# Designing a minibinder against a sigma factor domain protein

The target is RNA polymerase sigma factor 70 region 4 type 2 domain-containing protein.

Target sequence: MTEATDLAAKAGDADPRVGLRAVAALRRLLERLEAVQVRSARVHGWSWQEIAEELGVSKQAVHKKYGRR

Starting binder: SITLREAAQAAIKSLKKNLEKQSEILSDINNNGNDDDDDDDDDDDDDDDDDDDTTSGTIGALIRAAFRLQAKLRKALDALEDIIAELAKSS

All structures and binding effects described here are predicted by computation, and none is measured in a laboratory.

## 1. What do S23->T and F67->Y do to the starting binder?

The mutant ranks far worse and has no reliable bound structure. Originally, S23 in binder helix 1 touches target M1, while F67 in helix 2 sits among target Q37, V38, A41, W46, I51, E54 and L55. This largely nonpolar pocket may not accommodate tyrosine's hydroxyl, though either replacement could be responsible.

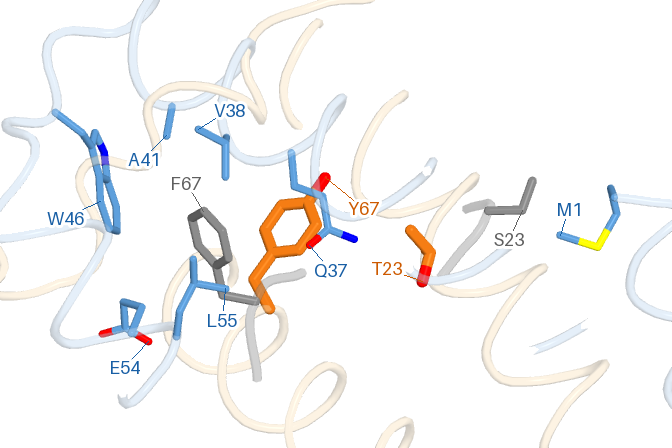
F67->Y and S23->T overlaid on the earlier pose, with old side chains gray, new ones orange and target residues, including M1, W46 and L55, blue. These views use one predicted model apiece and draw its polar contacts as dashes; the description keeps to bonds found in a majority of the models.

## 2. How does the binder respond to L19->I, D78->E and L80->S?

It is expected to be a much weaker binder. In the current lead, L19 meets target A4, D78 forms a salt bridge with target R27, and L80 rests against target V23. The mutant cannot be placed with confidence. Glutamate keeps the charge, so the likelier costs are isoleucine's different branching and serine's loss of nonpolar surface.

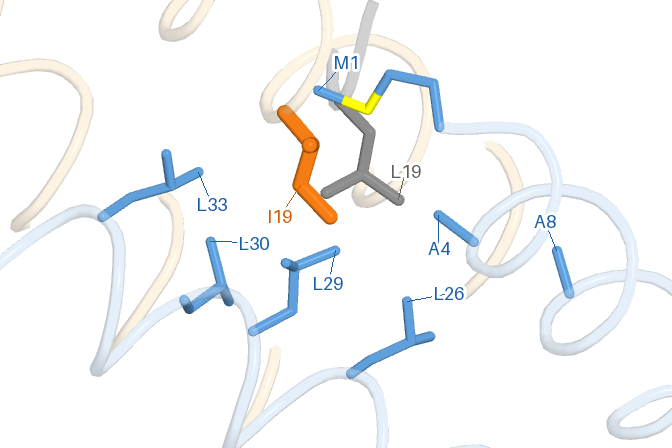
L19->I near target A4, L26, L30 and L33.

## 3. What follows from T55->F, R64->G and L77->I?

Together they are predicted to diminish binding sharply, leaving no dependable pose. The binder's loop residue T55 has no lasting contact to lose, but R64 lies against target W46 and pairs with E54, and L77 touches target L26, R27 and L30. Glycine cannot make that salt bridge and may also loosen helix 2.

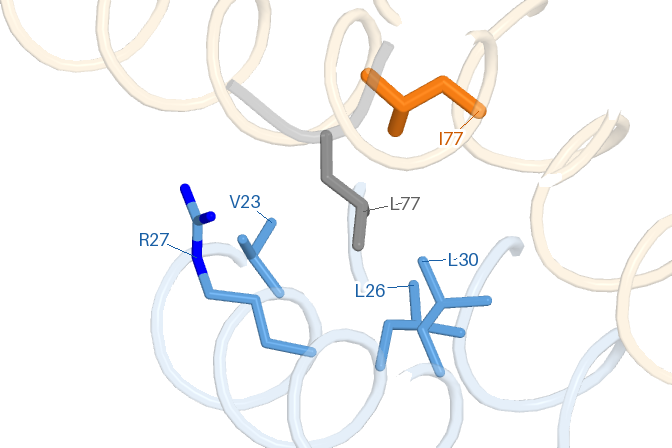
L77->I overlaid on the earlier pose, beside target V23, L26, R27 and L30.

## 4. Where do L19->W and I84->Y leave the design?

It ranks worse than the current lead. Binder W19 reaches beyond target A4 to L26, L29, L30 and L33. Y84 keeps isoleucine's contacts with target A11, P16, G19 and L20 and adds a hydrogen bond to the A11 backbone. Elsewhere, binder L87 gains target P16, while binder K16 loses target A9. These mostly added contacts do not explain the decline.

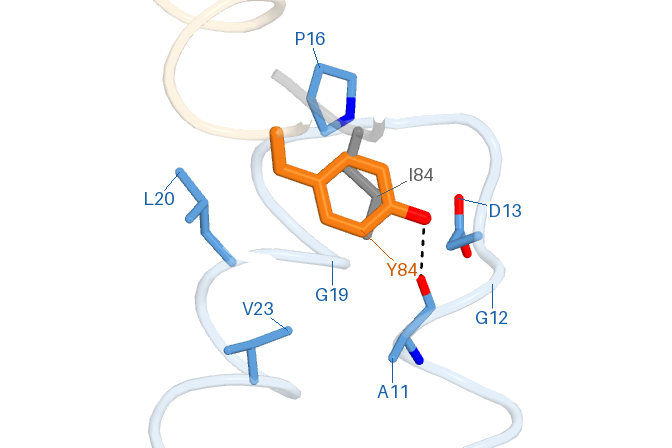
I84->Y among target A11, P16, G19 and L20.

## 5. What is the effect of I12->S with L77->E?

The pair is computed to be highly unfavorable, and no trustworthy complex emerges. Both replacements put polar groups at nonpolar contacts: binder I12 covers target A11, and L77 lies along target L26, R27 and L30. Glutamate could in principle pair with R27, but burying its charge beside leucines probably costs more.

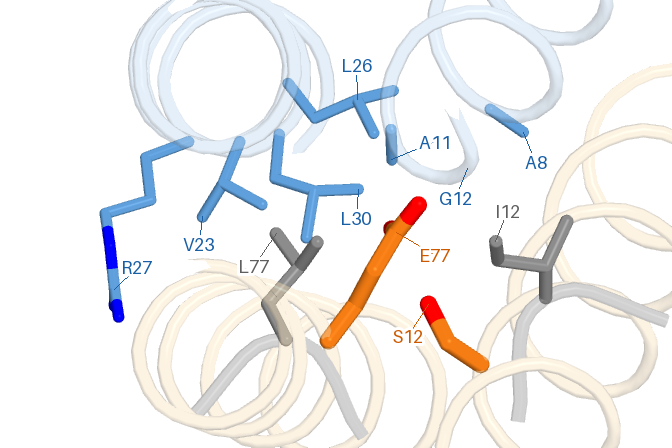
L77->E and I12->S overlaid on the earlier pose, with target A11, L26, R27 and L30.

## 6. How do L19->R and L26->F fare?

This mutant is far inferior by the score, and its placement is uncertain. In the current lead's helix 1, L19 contacts target A4, and L26 only grazes target L33 and Q37. Arginine may bring charge too close to the target's leucines, or phenylalanine may crowd the interface.

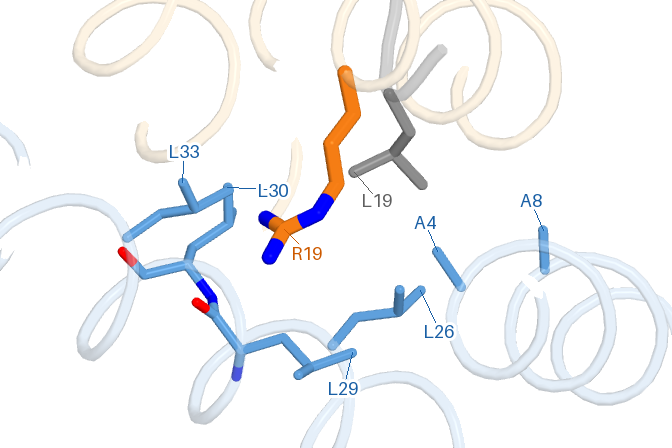
L19->R near target A4, L26, L29, L30 and L33.

## 7. What happens with L26->V, I59->L and Q70->M?

Predicted binding is about the same, so the starting design stays. Binder V26 still brushes target Q37, and L59 keeps target H44. M70 touches target L33 and E34, giving up glutamine's contacts with Q37 and L30, including a backbone hydrogen bond to L30. Binder L77 shifts from target L30 to V23. The hydrogen bond seems dispensable, unless the other changes compensate.

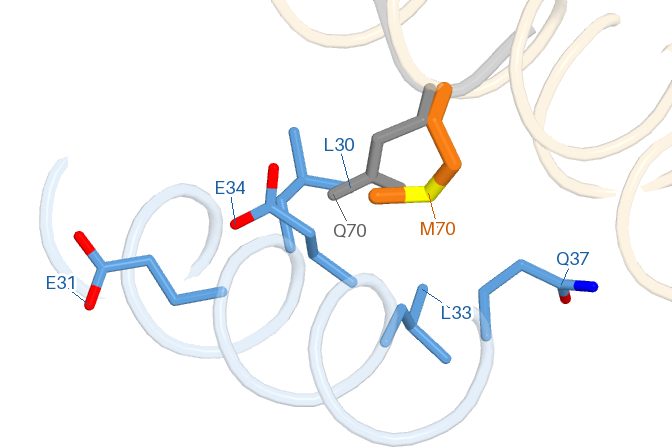
Q70->M beside target L30, L33, E34 and Q37.

## 8. What comes of T55->L and A85->R?

The mutant ranks about level with the current lead and is not kept. Binder L55 reaches from the loop to target W46, where threonine has no steady partner. R85 in helix 2 leans on target L20, which alanine scarcely reaches. These extra contacts may be too peripheral to matter.

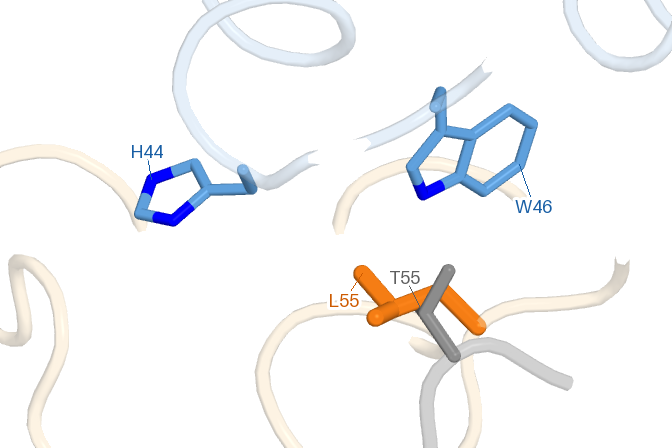
T55->L near target H44 and W46.

## 9. How does Q22->N combine with F67->Y?

A much weaker binder is expected, with no convincing pose. Binder Q22 only skims target L33 and Q37, whereas F67 fills the pocket around target W46, I51 and L55. Both mutants carrying Y67 fall steeply, which points toward the hydroxyl, although neither tests it alone.

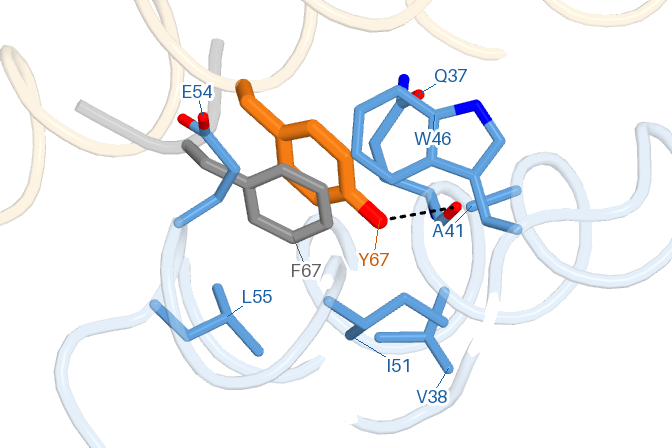
F67->Y among target V38, A41, W46, I51 and L55.

## 10. Where do Q70->T and A88->E place the binder?

It ranks better and becomes the current lead. In helix 2, the shorter T70 hydrogen-bonds to target Q37, replacing glutamine's backbone bond to target L30 and its packing against L30, E34 and Q37. Binder E88 retains alanine's contact with target P16. Its charge may suit the neighboring target R17, but the two replacements cannot be credited separately.

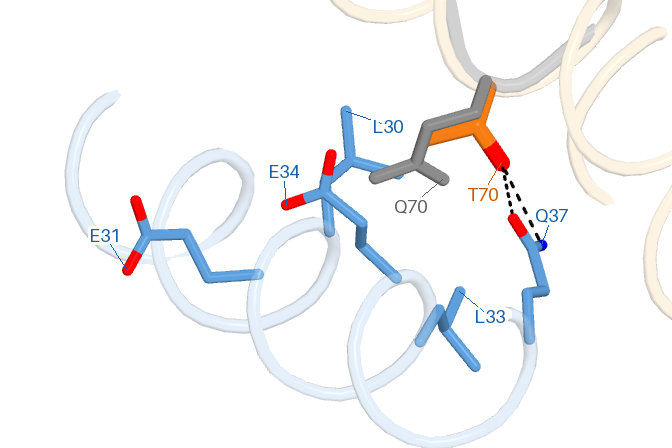
Q70->T beside target L30, E34 and Q37.

## 11. What do L19->F and F67->L do?

They are predicted to boost binding, and both are carried forward. Binder F19 keeps target A4 and extends to L26, L30 and L33, a leucine patch well suited to a nonpolar ring. Binder L67 loses target V38 and A41 but holds Q37, W46, I51, E54 and L55. Binder Q22 also gains target L33, and T70 gains target L30 and E34. The larger and smaller side chains may together let the helices settle more closely.

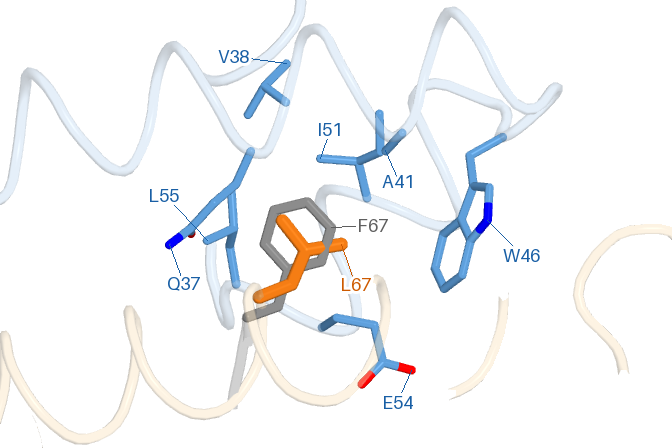
F67->L among target Q37, W46, I51 and L55.

## 12. How do F19->I and A66->S compare with the current lead?

The mutant is far inferior by the score. Binder I19 touches only target M1 and A4, abandoning the leucine patch. S66 adds a hydrogen bond to alanine's existing partner, target Q37. Binder R5 loses its backbone hydrogen bond to target D13, and binder I12 and L26 lose target A8 and Q37, respectively. Lost nonpolar packing is a plausible cause, as is serine's poorer fit in a helix.

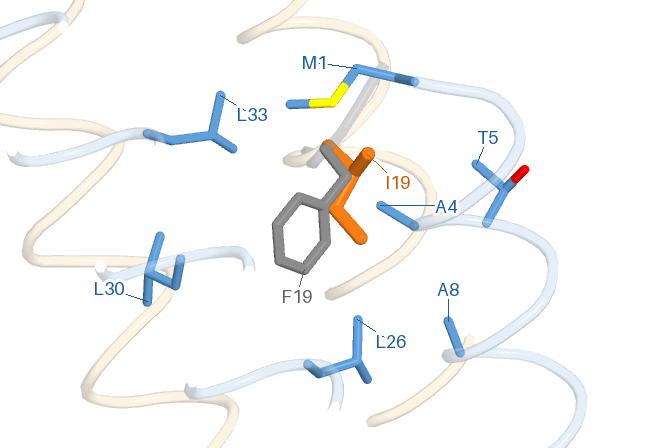
F19->I near target M1, A4, L26, L30 and L33.

## 13. What is the effect of I63->M and E88->R?

The combination is computed to be unfavorable. Binder M63 keeps target A41, H44 and W46 and adds S40, while binder I84 loses target A11. In the current lead, E88 forms a salt bridge with target R17. R88 still touches target P16 but sets a positive charge beside R17, so repulsion probably contributes.

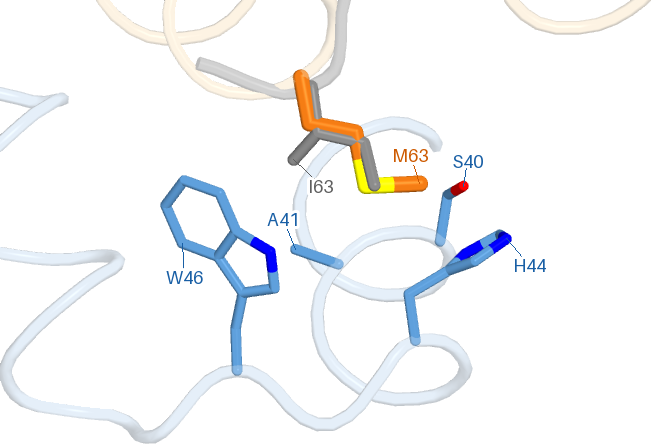
I63->M beside target S40, A41, H44 and W46.

## 14. What happens with D37->L and A66->H?

The design ranks far worse. Binder position 37, in the loop, makes no stable target contact before or after. H66 stays against target Q37 and hydrogen-bonds to it, but binder L26 loses Q37, and binder R5 loses its bond to the target D13 backbone. As with serine, a new hydrogen bond at 66 accompanies a large decline, suggesting that small, helix-favoring alanine fits better.

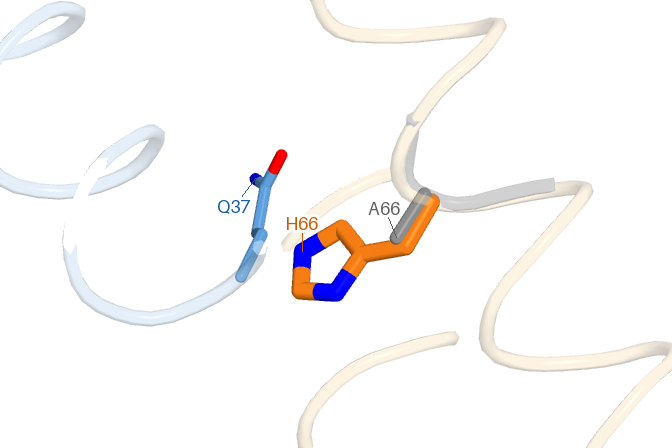
A66->H beside target Q37.

## 15. How do T70->E, A71->K and E88->A fare?

This mutant is expected to be a weaker binder. E70 keeps target L30, E34 and L55, but loses the hydrogen bond to Q37 and brings negative charge near E34. Binder K71 touches target G56 as well as alanine's partner L55. A88 keeps target P16 without the R17 salt bridge, and binder R5 again loses target D13. Poorer charge matching at 70 and 88 is a likely explanation.

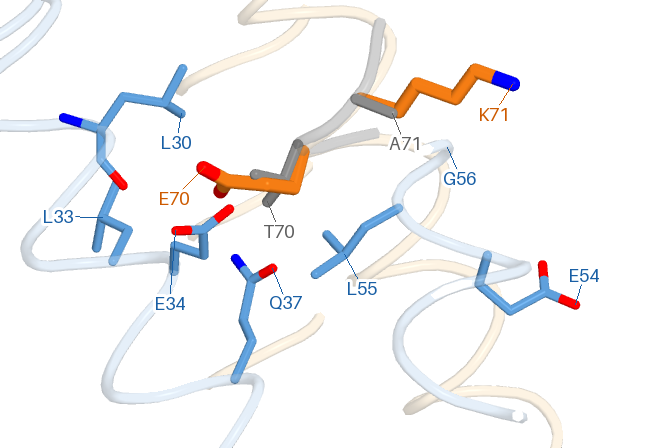
T70->E and A71->K near target E34, Q37, L55 and G56.

## 16. What follows from G33->E, R74->W and L87->I?

The mutant is superior by the score and becomes the current lead. Where glycine has no steady contact, E33 in binder helix 1 hydrogen-bonds to target S40 and rests against H44. In helix 2, R74 only brushes target L30, L55 and V57, whereas W74 lies across target R27, L30 and E31, probably covering their nonpolar portions with its broad ring. Binder I87 keeps target P16, and binder R5 gains target A14. The contacts suggest positions 33 and 74 as contributors without isolating either.

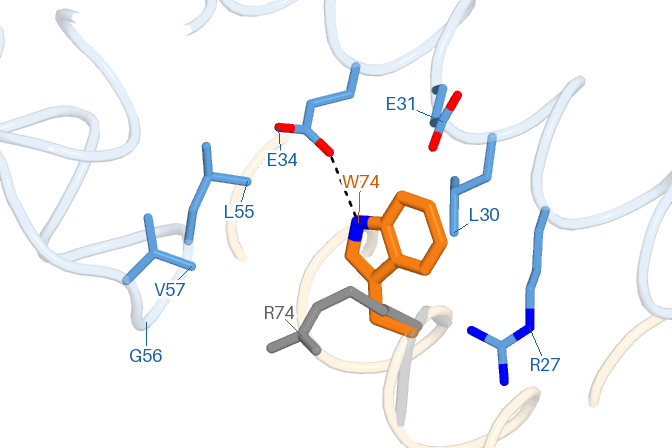
R74->W beside target R27, L30 and E31.

## What does this target want from a binder?

Mutant 16 is the best design overall and ranks far better than the start. It carries L19->F, G33->E, F67->L, Q70->T, R74->W, L87->I and A88->E.

Final binder: SITLREAAQAAIKSLKKNFEKQSEILSDINNNENDDDDDDDDDDDDDDDDDDDTTSGTIGALIRAALRLTAKLWKALDALEDIIAEIEKSS

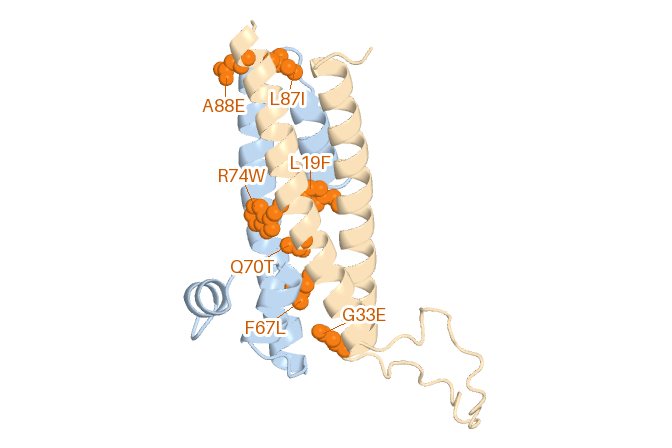
The final complex, with the target pale blue, the binder pale orange and side chains that differ from the start as orange spheres.

The predictions favor a nonpolar stripe along binder helix 2: I63 and L67 around target W46, then L73, W74 and L77 over the target helix from L26 to E31, and L80, I84 and I87 toward target V23 and P16. From helix 1, they favor I12 against target A8 and A11, and phenylalanine at 19 on the leucine patch.

Around this core, the preferred polar side chains complement their neighbors. Binder R64 and R68 pair with target E54, and binder D78 and E81 with target R27. Binder T70 and E33 hydrogen-bond to target Q37 and S40, respectively. Glutamate is favored at 88, although its salt bridge to target R17 is absent from the final model.

The predictions argue against polar or charged replacements at binder 12, 19, 77 and 80, isoleucine at 19, glycine at 64, serine or histidine at 66, tyrosine at 67, and like charges beside target R17 or E34. Each preference is inferred from replacements made in combination, and extra contacts alone do not ensure stronger predicted binding.